The target is a bacterial polymerase nucleotidyl transferase domain-containing protein.

Target sequence: MAKIPPQVIESIKKFKERISSDLKITKVILFGSYSKGTFSEGSDIDLCIIAENVDNSFLSTLRIAPKVIGIDLRIEPLVFSLKDYEENSNFGILKEVKEKGIEI

Starting nanobody, numbered sequentially along the chain: EVQLVESGGGLVQPGGSLRLSCAASGYPFSRLGFGWYRQAPGKGREFVAAIDGSGDTYYADSVKGRFTISRDNSKNTVYLQMNSLRAEDTAVYYCAAMPEDNLTHVYWGQGTQVTVSS

Predicted structure:
Amino acid sequence: MAKIPPQVIESIKKFKERISSDLKITKVILFGSYSKGTFSEGSDIDLCIIAENVDNSFLSTLRIAPKVIGIDLRIEPLVFSLKDYEENSNFGILKEVKEKGIEI
Amino acid sequence: EVQLVESGGGLVQPGGSLRLSCAASGYPFSRLGFGWYRQAPGKGREFVAAIDGSGDTYYADSVKGRFTISRDNSKNTVYLQMNSLRAEDTAVYYCAAMPEDNLTHVYWGQGTQVTVSS
Repeated sequence: MAKIPPQVIESIKKFKERISSDLKITKVILFGSYSKGTFSEGSDIDLCIIAENVDNSFLSTLRIAPKVIGIDLRIEPLVFSLKDYEENSNFGILKEVKEKGIEI
Repeated sequence: EVQLVESGGGLVQPGGSLRLSCAASGYPFSRLGFGWYRQAPGKGREFVAAIDGSGDTYYADSVKGRFTISRDNSKNTVYLQMNSLRAEDTAVYYCAAMPEDNLTHVYWGQGTQVTVSS
């Protein structure tokens, strides 16, 4: 398992707490360079947020995206429904998240 | 890589109107969804409005009935029509875009200043 800097984990947990009133979160999954151990100082923190009552991934992502401000601007959240996550839907990124992601 | 350029900001009196534009390039325009956000001095960036690729619109409660988001696919441009402006609408307004057919990243413009003052 890749070693994730403690500061990155702290930022993710703060972000999760901040958006918990907006979303019924089931999972928060780190993917991309931090999950692969290929990160550098300025790398994006790619997060997949899985939530139960997401009717529109686009709108849900846009509504929470600005909530990274004041926590960690490197965070790049994407929101998907639990149904889409479990069914391996047309969102190809979810396959990478399931195979190589690290649940926080 | 999506490029976004906002324009149309300026100084306006309370009760006035202003139309912001966001020109997009670097991705098929019809496959992008868009949002407008704003950030007042000393505050966080907040959601204002969004429009998806099919043209459905969404608004923050604070702007409903006063602001209208729209898109013109022939000009690759998204608009925010702001009516009945108030001092609390003063902020830098940012356009954001996201490919709806490949939900991978939110792209941001550089912002345009809107100042509502007598």

All structures and effects of sequence changes described here were inferred from computer predictions, and none was measured.

The first design was built from the starting nanobody with F34I, D52G and M98H, and it was the weaker predicted binder. In the parent, Asp52 in CDR2 lay against target Phe58, Met98 in CDR3 met target Phe58 and Thr61, and Phe34 in CDR1 grazed target Phe58 and Leu62. The variant could not be placed reliably on the target. All three mutations altered the surface facing one target helix, and none could be blamed individually.

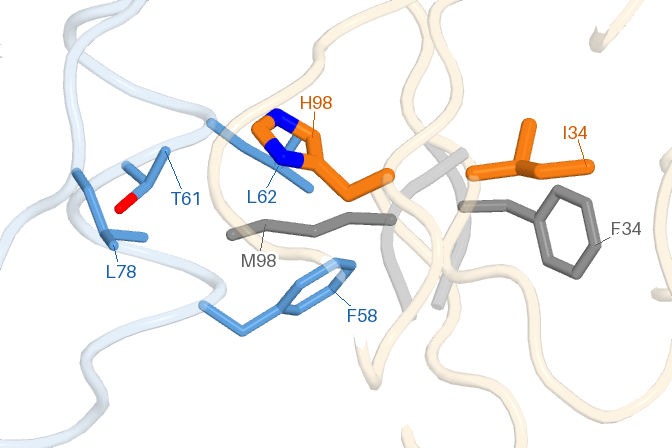
M98H and F34I near target Phe58, Thr61 and Leu62, with old side chains in gray, new ones in orange and target residues in blue. In every panel, a dashed line is a polar contact in that particular model; the discussion ignores those that don't recur across predictions.

When the binder took on D52Y and M98Q, the predicted result was a loss of binding. Both original side chains had rested on target Phe58, and their replacements yielded no dependable model of the complex. Tyrosine may have been too bulky at 52, or glutamine too polar for the aromatic surface beside 98.

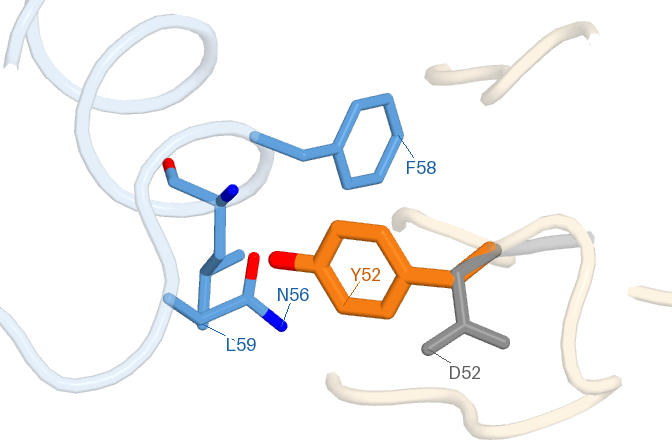
D52Y, with the variant laid onto the earlier design's pose, near target Asn56, Phe58 and Leu59.

Introducing G33D and Y58R gave looser predicted binding. Binder Gly33 in CDR1 had only brushed target Phe58, while binder Tyr58 in CDR2 had hydrogen-bonded to target Asn56 and covered Leu59. The new binding mode was uncertain, but placing charges beside two hydrophobic target residues was a plausible cost.

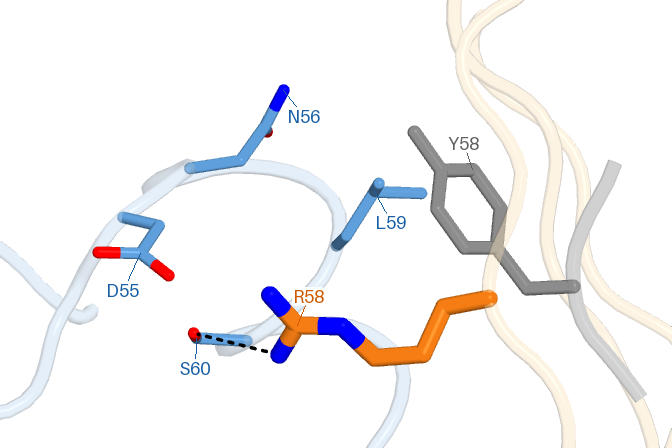
Y58R beside target Asp55, Asn56 and Leu59.

Given I51F, M98I and H105Y, the binder was expected to bind the target worse. Its Ile51 in CDR2 had been marginal to target Phe58, whereas Met98 had contacted Phe58 and Thr61, and His105 in CDR3 had hydrogen-bonded to target Glu76. No trustworthy pose emerged to show whether the branched isoleucine or either new ring was responsible.

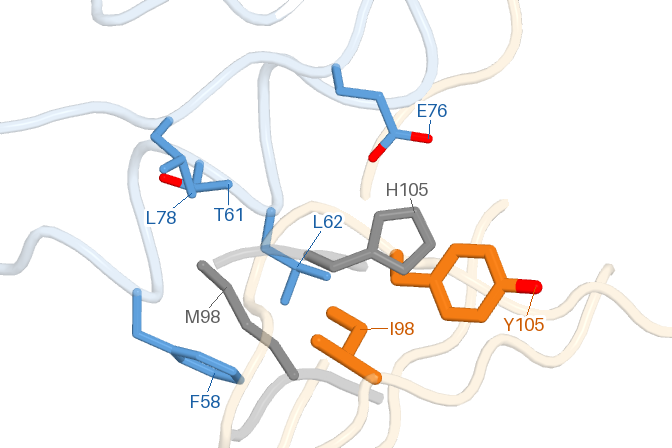
M98I and H105Y near target Phe58, Thr61, Leu62 and Glu76.

With G33L and G35D, the complex was predicted to form less readily. These CDR1 glycines had sat at the edge of contact with target Phe58 and Leu62, respectively. The variant's placement was unresolved. Glycine lets another chain approach closely, so added side chains may have crowded the target helix, with the aspartate also bringing a charge toward leucine.

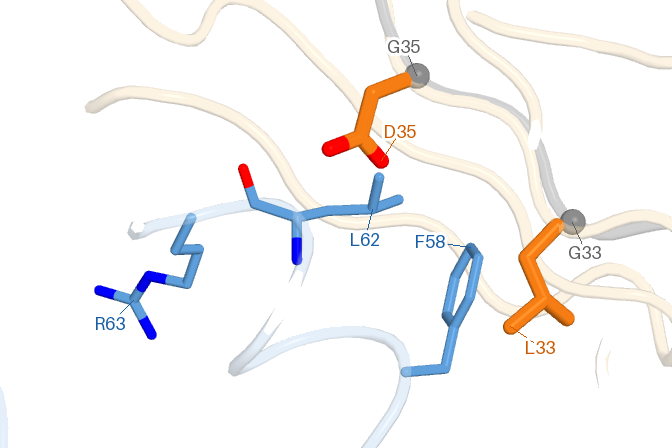
G35D and G33L, with the variant laid onto the earlier design's pose, near target Phe58, Leu62 and Arg63.

The next design carried F34Y, T104I and H105F, and it was modelled as a weaker binder than the parent. Binder Phe34 had made only glancing contact with the helix, as had Thr104 in CDR3 with target Leu78. Phenylalanine at 105 could not reproduce histidine's hydrogen bond to target Glu76. That was one possible cause, although no reliable structure was available to support it.

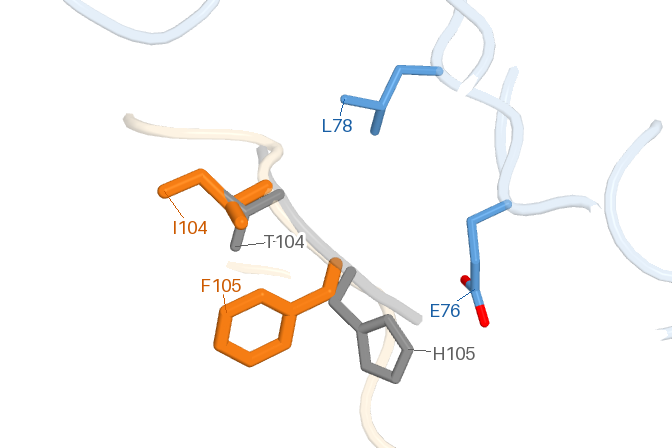
H105F and T104I beside target Glu76 and Leu78.

Taking on F34W and L103F brought essentially no change in predicted binding. Binder Leu103 in CDR3 had leaned on target Phe80 and Phe91, while Phe34 had scarcely reached the target. Another ring might suit those aromatic neighbors, but the pose was too uncertain to tell. The starting nanobody remained the parent.

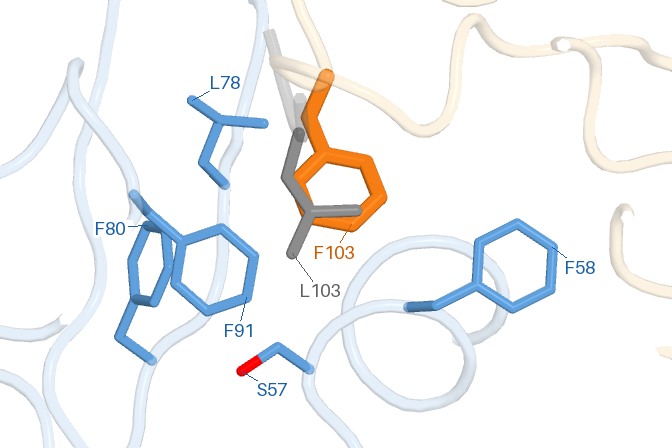
L103F among target Ser57, Phe58, Leu78, Phe80 and Phe91.

Introducing M98L and H105R produced much tighter predicted binding. Binder Leu98 kept methionine's contacts with target Phe58 and Thr61 and also reached Leu62. Where histidine had hydrogen-bonded to target Glu76, Arg105 formed salt bridges with both Asp44 and Glu76. Framework Trp108 also settled against target Ala65.

Leucine appeared to fit the hydrophobic face of the helix, while arginine's long, positively charged side chain suited the neighboring acidic pair. Neither mutation was tried alone, so the credit belonged to them jointly. This design became the parent.

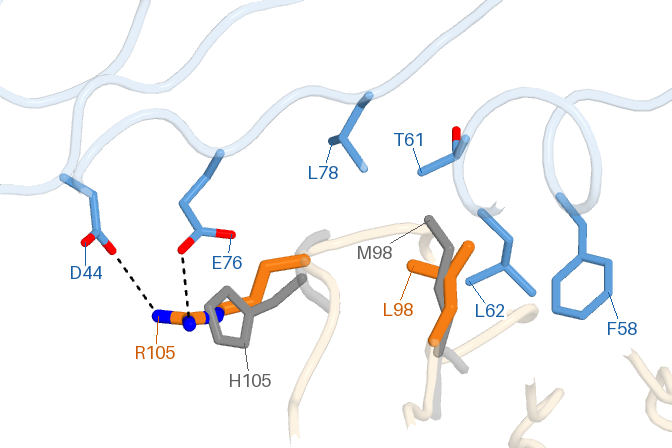
M98L and H105R with target Asp44, Phe58, Thr61, Leu62 and Glu76.

Given L98Y alone, the binder was expected to bind far worse. Leucine had nestled among target Phe58, Thr61 and Leu62, and with tyrosine no convincing complex was found. The site probably could not accommodate a large, rigid ring ending in a hydroxyl.

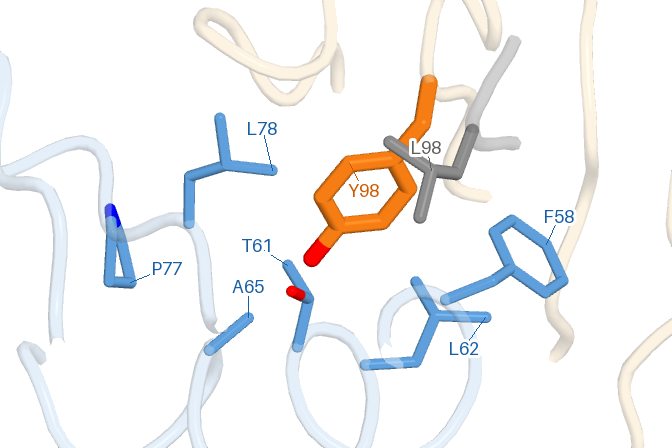
L98Y near target Phe58, Thr61, Leu62 and Ala65.

After G35M, the complex was predicted to form much less readily. Methionine made real contact with target Leu62, which glycine had only skimmed. However, framework Tyr37 lost its packing against that same leucine, framework Phe47 left target Leu59, and binder Tyr58 lost its hydrogen bond to target Asn56. The new side chain seemed to act as a wedge, gaining a contact at the expense of the surrounding fit.

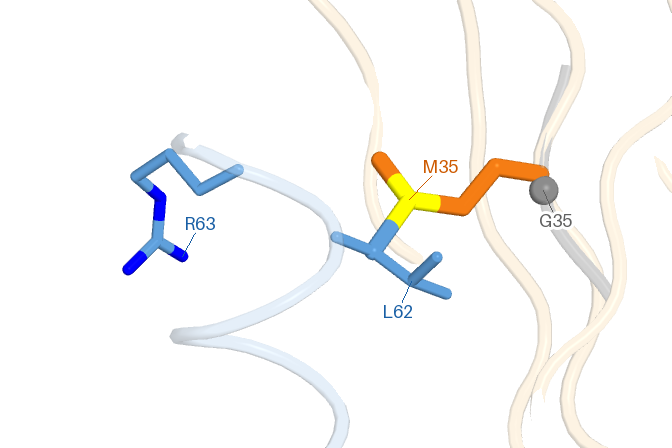
G35M beside target Leu62 and Arg63.

A design with G53T, D56N and D101R was built from the same parent and was the stronger predicted binder. The binder's CDR2 positions 53 and 56 had no consistent target contact before or after. In CDR3, Arg101 just reached target Phe91, where aspartate had made no lasting contact, and Leu103 gained contacts with target Ser57 and Phe58.

A small shift of CDR3 or the removal of negative charge may have helped, but the mutated residues' own contacts did not explain the gain. All three mutations were carried forward.

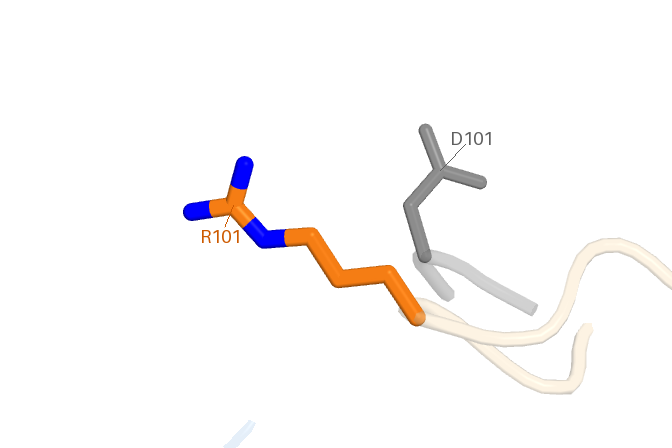
D101R, with no target residue close enough to be drawn.

When the binder took on L103M, the predicted result was a further improvement in binding. Met103 touched the same target residues as leucine had, Ser57, Phe58 and Phe80, while binder Val106 lost contact with target Leu62. The benefit therefore did not come from new partners. Flexible, sulfur-containing methionine may simply have fitted the aromatic rings better than branched leucine. This design became the parent.

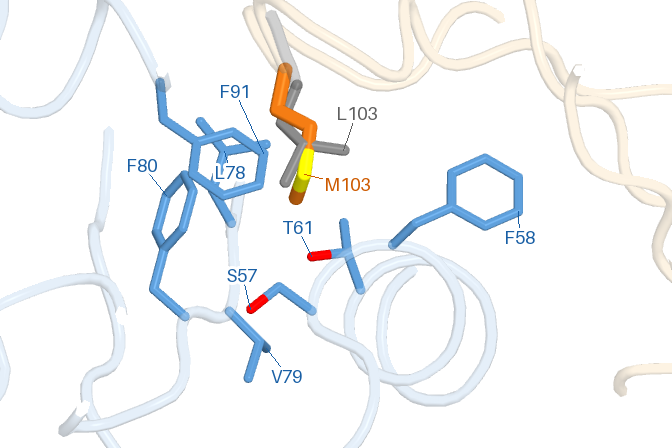
L103M among target Ser57, Phe58, Phe80 and Phe91.

Introducing F34L led to much looser predicted binding. Leucine retained the faint contact with target Phe58 and lost the one with Leu62, while binder Val106 regained contact with Leu62. Such small changes did not account for the loss. This position usually points into a nanobody's core, so a large aromatic residue may have been needed to support the binding surface from behind.

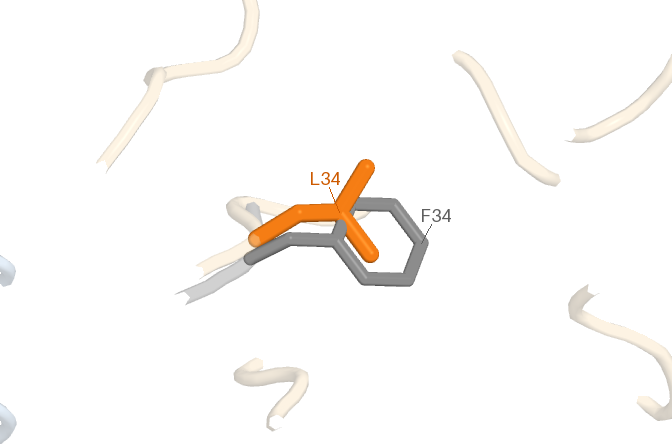
F34L, with no target residue near enough to be shown.

Given G33N, F34L and Y58H, the binder was again expected to bind far worse. Its Gly33 and Phe34 had lightly touched target Phe58, and in this parent its Tyr58 lay against target Leu59 without the earlier hydrogen bond. The variant had no well-defined pose. Since F34L had been very costly alone, the result said little about the other two mutations.

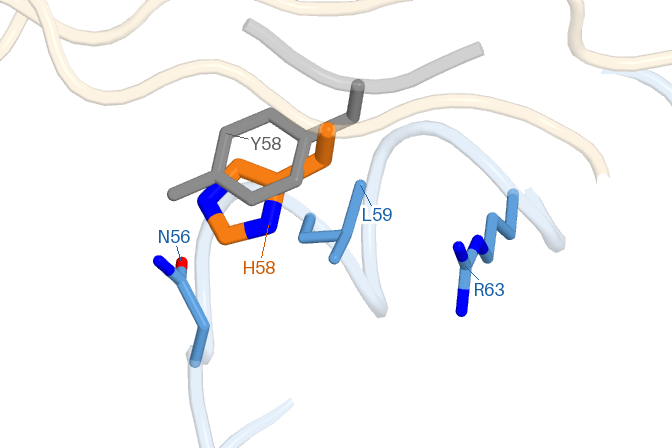
Y58H near target Asn56, Leu59 and Arg63.

With G33R, Y58R and N102G, the complex was predicted to form far less readily. The arginines replaced binder residues next to target Phe58 and Leu59, and the glycine removed a CDR3 side chain that had grazed target Gly92 and Ile93. The new contacts could not be established. Long, charged side chains may have suited the hydrophobic helix face poorly, though their effects were not separated from that of N102G.

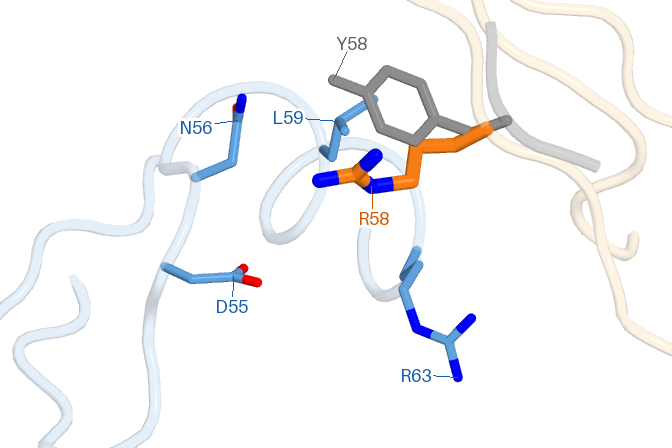
Y58R near target Asp55, Asn56, Leu59 and Arg63.

The G35A and Y58G design was a much weaker predicted binder than the parent. Binder Ala35 pressed against target Leu62 more fully than glycine had. Binder Gly58 gave up tyrosine's contact with target Leu59 and only brushed Arg63, and framework Trp108 lost target Ala65. Removing the ring could have explained the loss, but so could crowding at 35, as suspected with methionine.

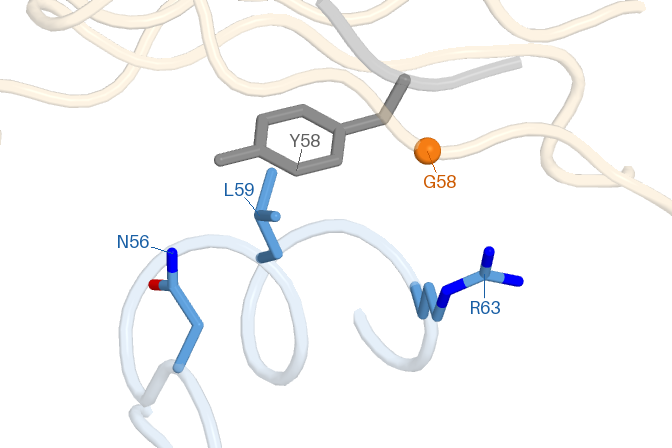
Y58G beside target Asn56, Leu59 and Arg63.

When the binder took on G33D alone, the predicted result was a large loss of binding. Glycine had lain just within reach of target Phe58, and with aspartate the complex could not be modelled with confidence. Designs with leucine, asparagine or arginine here had also fared worse, though always alongside other mutations. Their varied chemistry suggested a need for space or for glycine's backbone flexibility, beyond any problem of charge.

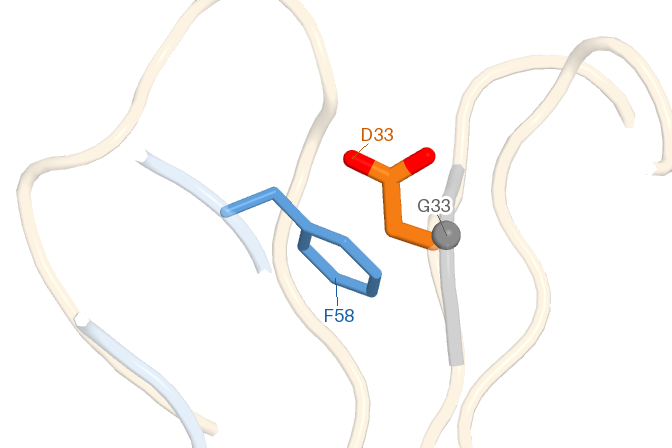
G33D beside target Phe58.

Introducing N102D left predicted binding about steady. Aspartate lost asparagine's slight contacts with target Gly92 and Ile93, and binder Val106 returned to target Leu62. Position 102 appeared peripheral enough to tolerate a charge, and the mutation was not carried forward.

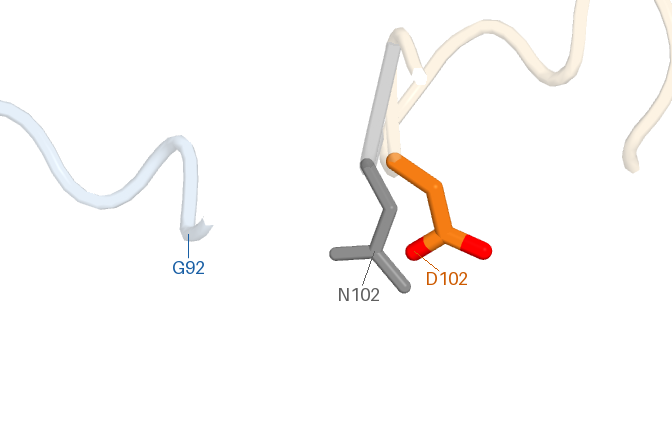
N102D near target Gly92.

The best design overall combined G53T, D56N, M98L, D101R, L103M and H105R. It had a confidently modelled interface and was predicted to bind far better than the starting nanobody.

Final sequence: EVQLVESGGGLVQPGGSLRLSCAASGYPFSRLGFGWYRQAPGKGREFVAAIDTSGNTYYADSVKGRFTISRDNSKNTVYLQMNSLRAEDTAVYYCAALPERNMTRVYWGQGTQVTVSS

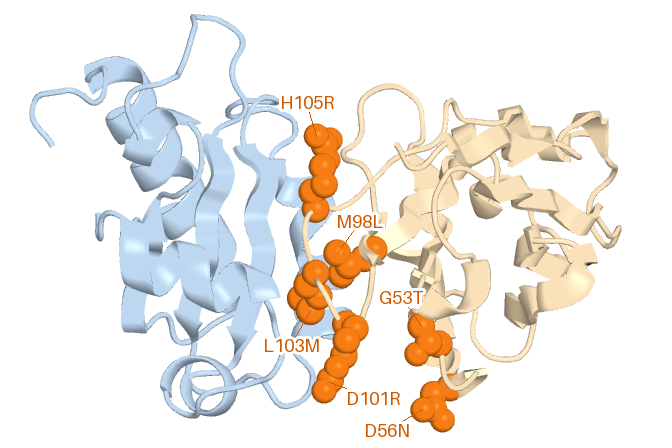
The whole final complex, with the target in pale blue, the binder in pale orange and side chains that differ from the start as orange spheres.

The predictions favored a binder that closely covered the target's hydrophobic helix and paired a positive charge with the nearby acidic residues. In CDR3, that meant leucine at 98 against target Phe58, Thr61 and Leu62, flexible methionine at 103 against Ser57, Phe58 and Phe80, and arginine at 105 bridging Asp44 and Glu76. Thr53, Asn56 and Arg101 in the binder were favored as a group, for reasons that remained unclear.

Around these, binder Asp52 and Glu100 flanked target Phe58, and binder Tyr58 covered target Leu59. The framework also carried much of the interface: Tyr37 hydrogen-bonded to the backbone of target Leu62 and lay against Leu62 and Pro66, Arg45 met Pro66 and Ile69, Phe47 met Arg63, and Trp108 met Ala65 and Pro66. These were contacts worth preserving, although none was tested by a single mutation.

The predictions disfavored tyrosine at binder position 98, leucine in place of Phe34, and added side chains at Gly33 or Gly35. Every design that replaced binder Tyr58 also fared worse, though each carried other mutations. Above all, the light contacts made by CDR1 did not prove to be gaps worth filling: the models favored keeping both glycines and the aromatic residue between them.